Target, a TIGR04076 family protein from Candidatus Bathyarchaeota: MKMAKIVVTIVDGECQGGHHRIGDRFEIESVTPQGMCLGAWGSISPYVVALRCGGEFPWEEVGTRTRIHCPDPKGIILEVEKS

Starting binder: LRRRIRELRELADSLPVTKSMRRQMRHGVMAIEIVFDKSGDEALVRRMVAEQRAKFREWAAMHRAYYGPNAAANQ

This is the structural model for those sequences.
Amino acid sequence: MKMAKIVVTIVDGECQGGHHRIGDRFEIESVTPQGMCLGAWGSISPYVVALRCGGEFPWEEVGTRTRIHCPDPKGIILEVEKS
Amino acid sequence: LRRRIRELRELADSLPVTKSMRRQMRHGVMAIEIVFDKSGDEALVRRMVAEQRAKFREWAAMHRAYYGPNAAANQ
Repeated sequence: MKMAKIVVTIVDGECQGGHHRIGDRFEIESVTPQGMCLGAWGSISPYVVALRCGGEFPWEEVGTRTRIHCPDPKGIILEVEKS
Repeated sequence: LRRRIRELRELADSLPVTKSMRRQMRHGVMAIEIVFDKSGDEALVRRMVAEQRAKFREWAAMHRAYYGPNAAANQ
């Protein structure tokens, strides 16, 4: 299994639950990130798993990085990147 | 298992969501396909598909509650 570290950064938007701010950063290896709201985690989790498996995203110009909206229509945008 | 992934894609295509949410739902299905292609782990992928199906339904409901009957016009 590849031991790549996945970095998640809040890059835009406003967390409606007050949990997150632009610039917040999480490093993900083998456990879910402490302090991330469940909606945000739910939206990014398949991308995190895909990157950990060595996958790349064919819709991205840089296949190891993608931006994901949390499910809240006024919520945050998370950038998920293989480190 | 491929049938279940196909059914998940069909759900993403049919739910009454904004264009941007639908694009993201479709990308989520592609991410699961990538996990299957790279790992070969059928048990993991079955769990991911089941969880994603529930998430899609929840997300669609959240968007309907927020935007109301004219949600598509406000994307």

All structures and effects on binding described here are computed predictions, not measurements.

## Trial 1

Q: What does H27F/A31V/I34Y do to the starting binder?

A: Predicted affinity is far lower, so the start remains the incumbent. In the binder's second helix, H27 originally touches target Y47 and W59, A31 meets target P46 and Y47, and I34 meets target A50, G55 and F57. The variant cannot be placed reliably; the larger side chains may crowd this face.

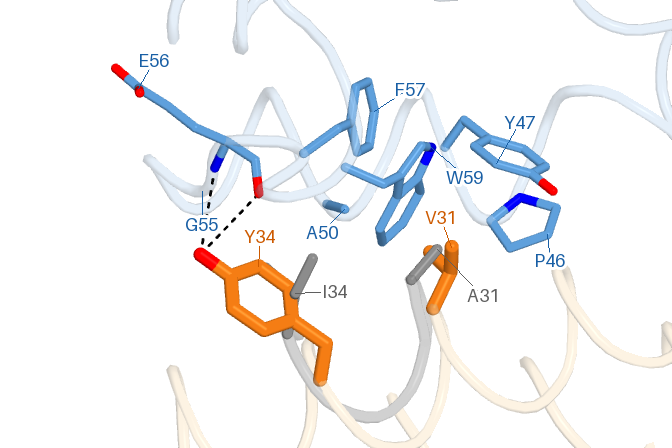
I34Y and A31V, with old side chains gray and new ones orange, near target P46, Y47, A50 and F57 in blue. These views use one predicted model apiece and draw its polar contacts as dashes; only those that persist from model to model count as bonds in the text.

## Trial 2

Q: How does M30H/F36L/K55N compare?

A: Predicted affinity is about level, and the incumbent stays. Binder H30 keeps methionine's contacts with target P58 and W59, while position 36 makes no lasting contact. Binder N55 loses hydrogen bonds to target G42 and S45, perhaps offset by new packing, including binder Q52 against target P46.

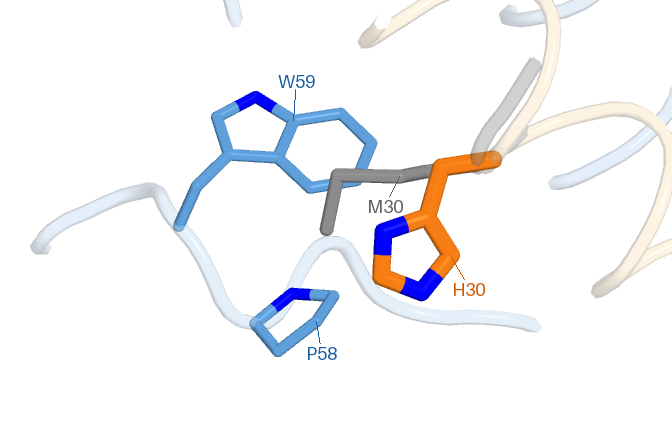
M30H beside target P58 and W59.

## Trial 3

Q: What follows from V35F/K55T/Y66L?

A: It is expected to reduce affinity. Binder F35 additionally reaches target C53, but T55 loses target G42 and S45, and L66 loses target K74. Removing tyrosine's hydrogen bond may contribute, though no substitution is isolated.

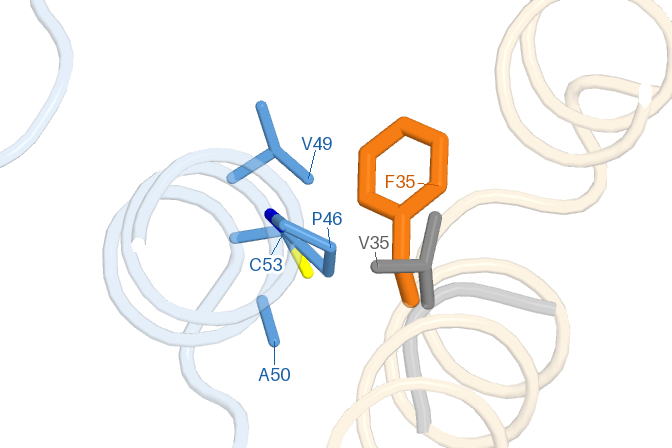
V35F near target V49, A50 and C53.

## Trial 4

Q: How does H27W/I34F fare?

A: It underperforms in silico. Binder W27 adds contact with target I68, while F34 leaves target A50 and G55 for E56 and P58. The larger rings may fit this surface less well.

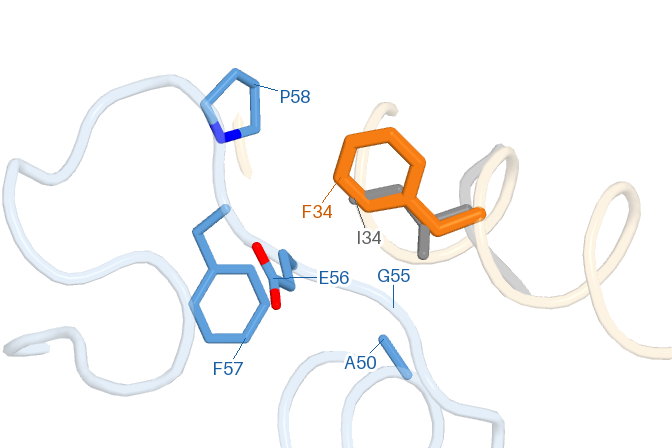
I34F among target A50, G55, E56, F57 and P58.

## Trial 5

Q: What is the effect of S20A/H63M?

A: Predicted affinity hardly moves, and neither substitution is kept. Binder position 20 has no stable target contact, and M63 touches target P73 as histidine does. Binder K55 loses its hydrogen bonds to the target while Q52 gains target P46, possibly an even trade.

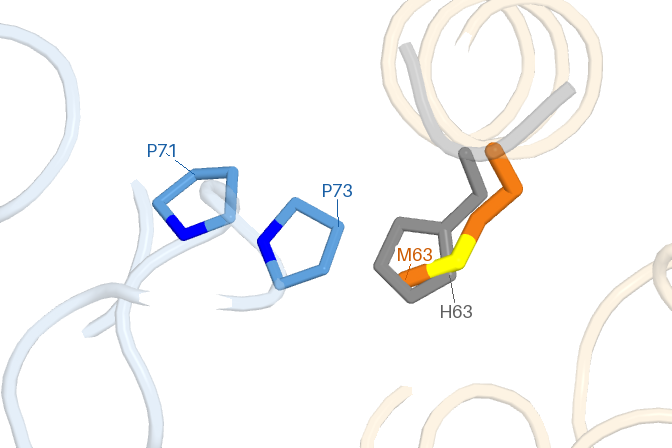
H63M near target P71 and P73.

## Trial 6

Q: Does M30I/I34L change the prediction?

A: It performs much like the incumbent in silico and is set aside. Binder I30 still meets target P58 and W59, and L34 still meets target A50, G55 and F57. Similarly sized hydrophobic side chains appear acceptable at both positions.

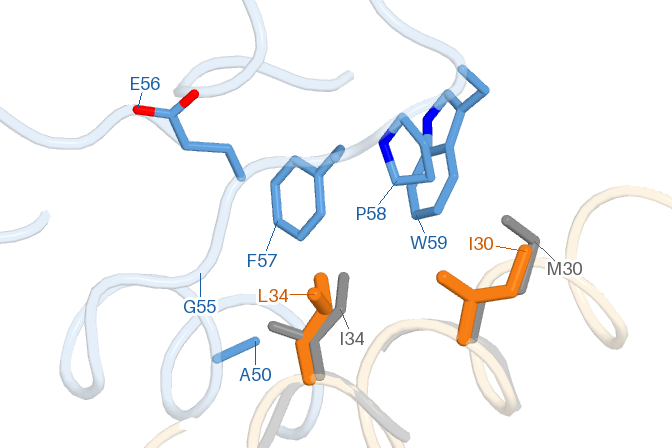
I34L and M30I with target A50, F57, P58 and W59.

## Trial 7

Q: What happens with A31V/I32V?

A: Predicted affinity is much lower, and no reliable complex emerges. In the incumbent, I32 only grazes target P46, whereas A31 sits against target P46 and Y47. A31V is shared with trial 1, suggesting that branched valine needs more room than this site offers.

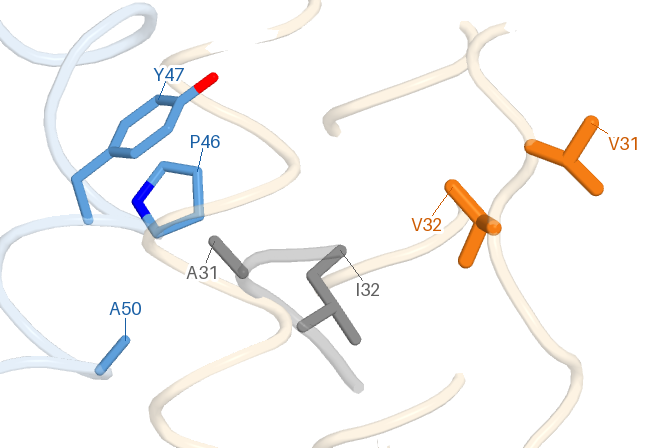
A31V and I32V, overlaid on the earlier design's pose, near target P46, Y47 and A50.

## Trial 8

Q: Where does Q24F/A31K/H63R lead?

A: It is expected to reduce affinity sharply. With no dependable pose, the reasons are inferred from the old contacts. Phenylalanine cannot reproduce binder Q24's side-chain hydrogen bond to the target H69 backbone, and lysine would put bulk and charge against target P46 and Y47. The effect of H63R, beside target P73, cannot be separated.

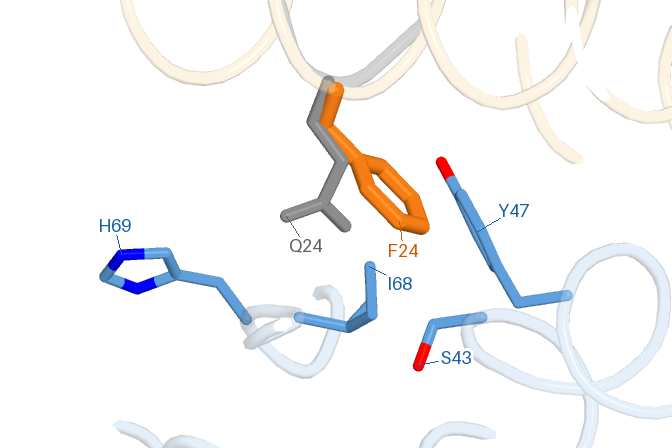
Q24F, overlaid on the earlier design's pose, near target Y47, I68 and H69.

## Trial 9

Q: What does M30H/A43V/K55N yield?

A: Predicted affinity is essentially unchanged, so the incumbent holds. The contacts echo trial 2: binder H30 retains target P58 and W59, and N55 only brushes target G42. Binder position 43 has no persistent target contact before or after.

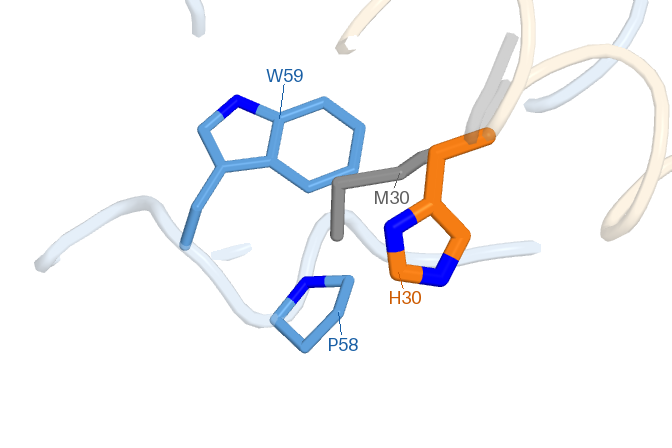
M30H next to target P58 and W59.

## Trial 10

Q: How does L1S/M30H perform?

A: Predicted affinity is higher, and this variant becomes the incumbent. Binder position 1 makes no stable target contact, and H30 keeps target P58 and W59. Binder Q52 gains target P46 as K55 releases target G42 and S45. These contacts do not explain the gain, and earlier combinations containing M30H are neutral.

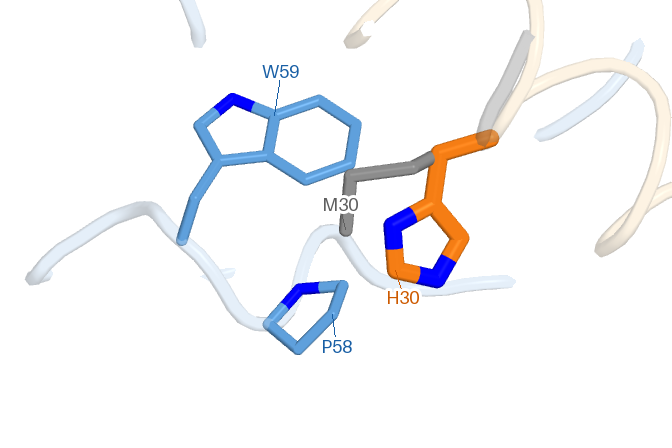
M30H with target P58 and W59.

## Trial 11

Q: What does G28S/V35D do to the new incumbent?

A: It is expected to reduce affinity. Binder S28 keeps the backbone hydrogen bond to target Y47 and adds packing there, while D35 keeps target V49 but loses A50. A carboxylate probably suits that hydrophobic patch poorly, though serine may also contribute.

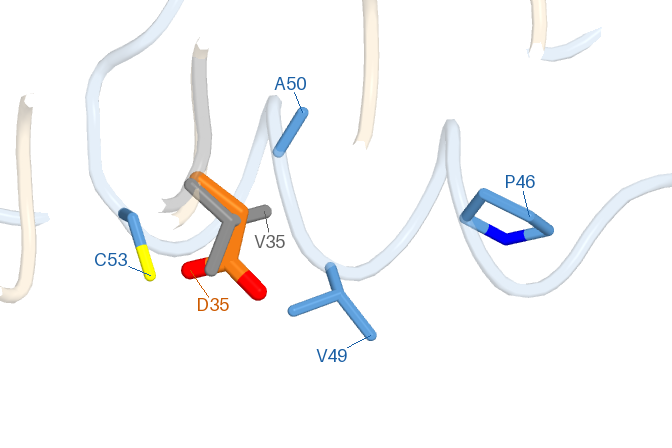
V35D near target V49 and A50.

## Trial 12

Q: What comes of G28Y/Q52H?

A: It underperforms badly in silico. Binder H52 retains target P46, and Y28 adds packing against target S43, P46 and Y47. However, binder Q24 loses target Y47 and I68, and M48 loses target V49. A large ring in glycine's place may wedge the helices away from the target.

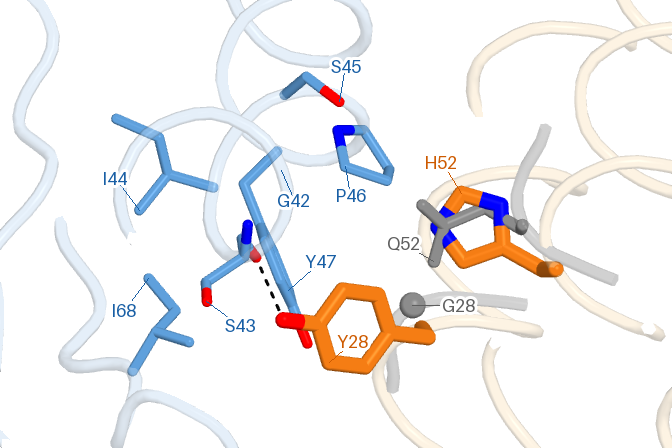
G28Y and Q52H around target S43, P46 and Y47.

## Trial 13

Q: How does H27W/M48Y compare?

A: Predicted affinity is lower. Binder W27 again adds target I68 and Y48 adds target S45, but I34 loses target G55. Both trials containing H27W underperform, hinting that tryptophan is too large here, although it is never tested alone.

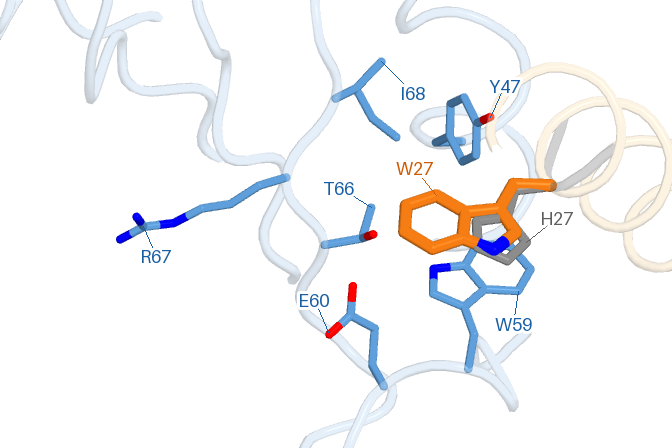
H27W among target Y47, W59 and I68.

## Trial 14

Q: What is predicted for Q24I/A31V?

A: It is expected to reduce affinity greatly. Binder V31 additionally reaches target F57 and W59, but I24 loses glutamine's hydrogen bonds and only skims target Y47 and H69. Binder H27 and G28 also lose their hold on target Y47. This fits valine displacing the helix, compounded by the loss of a polar anchor.

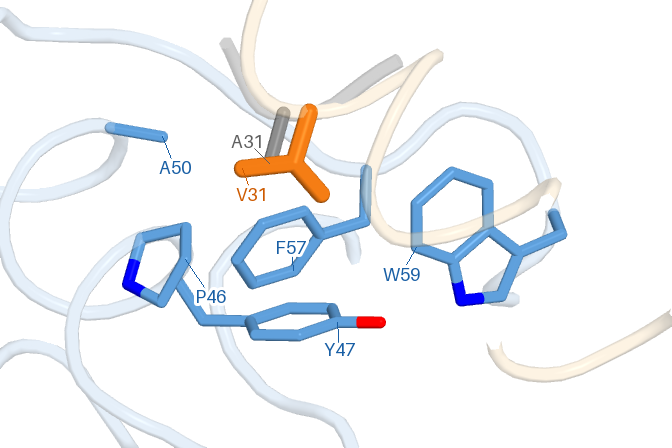
A31V among target P46, Y47, F57 and W59.

## Trial 15

Q: How does H30I/I34H/H63V fare?

A: It underperforms the incumbent in silico. Binder I30 keeps target P58 and W59, H34 trades target A50 for a hydrogen bond to the target E56 backbone, and V63 loses target P71 and P73. Replacing hydrophobic packing with a polar ring at position 34 is one plausible cost.

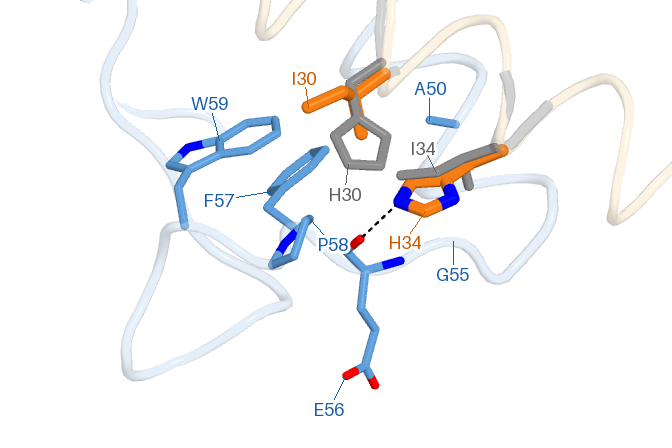
I34H and H30I near target A50, E56, P58 and W59.

## Trial 16

Q: What results from F36L/K55N/H63M?

A: It is expected to enhance affinity, and all three substitutions are kept. Binder position 36 still lacks stable target contact, and N55 grazes target G42. Binder M63 gives up histidine's packing against target P73 and its hydrogen bond to the target P71 backbone. The contacts leave the gain unexplained, and no substitution can take sole credit.

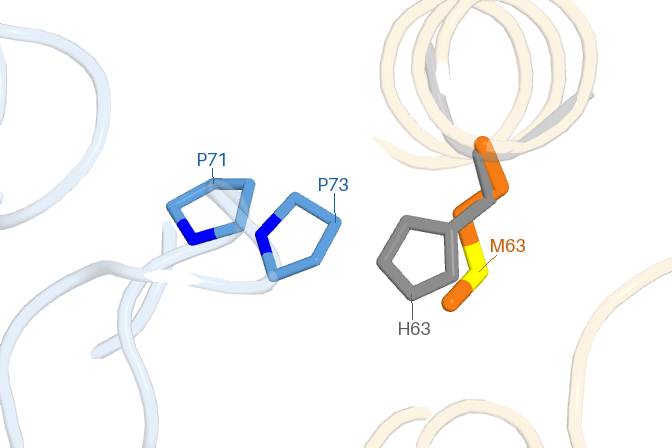
H63M beside target P71 and P73.

## What the target favors

The best design carries L1S/M30H/F36L/K55N/H63M and far outperforms the start in silico: SRRRIRELRELADSLPVTKSMRRQMRHGVHAIEIVLDKSGDEALVRRMVAEQRANFREWAAMMRAYYGPNAAANQ

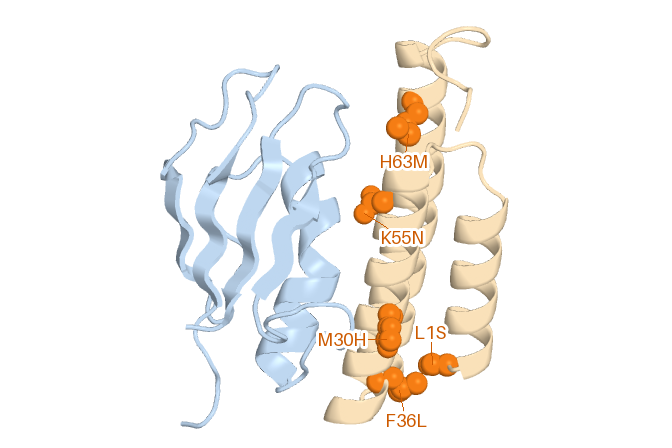
The final complex, with the target pale blue, the binder pale orange and side chains that differ from the start as orange spheres.

The predictions favor a helix lying close against target P46 and Y47, with small residues at binder G28 and A31. Around them, binder Q24 hydrogen-bonds to the target H69 backbone, and H27 offers a modest ring to target Y47 and W59. Binder position 30 can meet target P58 and W59 with histidine, methionine or isoleucine.

Aliphatic side chains are favored at binder I34, V35 and M48, which together cover target P46, V49 and A50, while binder K38 lies along target C53 to G55. Binder Q52 meets target P46, and the large side chains of binder W59, M62, Y66 and Y67 cover the target loop from P71 to K74.

Although every trial combines substitutions, the predictions argue against enlarging binder A31, replacing Q24 with a hydrophobic residue, or introducing tryptophan at 27, bulk at 28, rings at 34, or a ring or negative charge at 35. They favor preserving the close fit over adding contacts.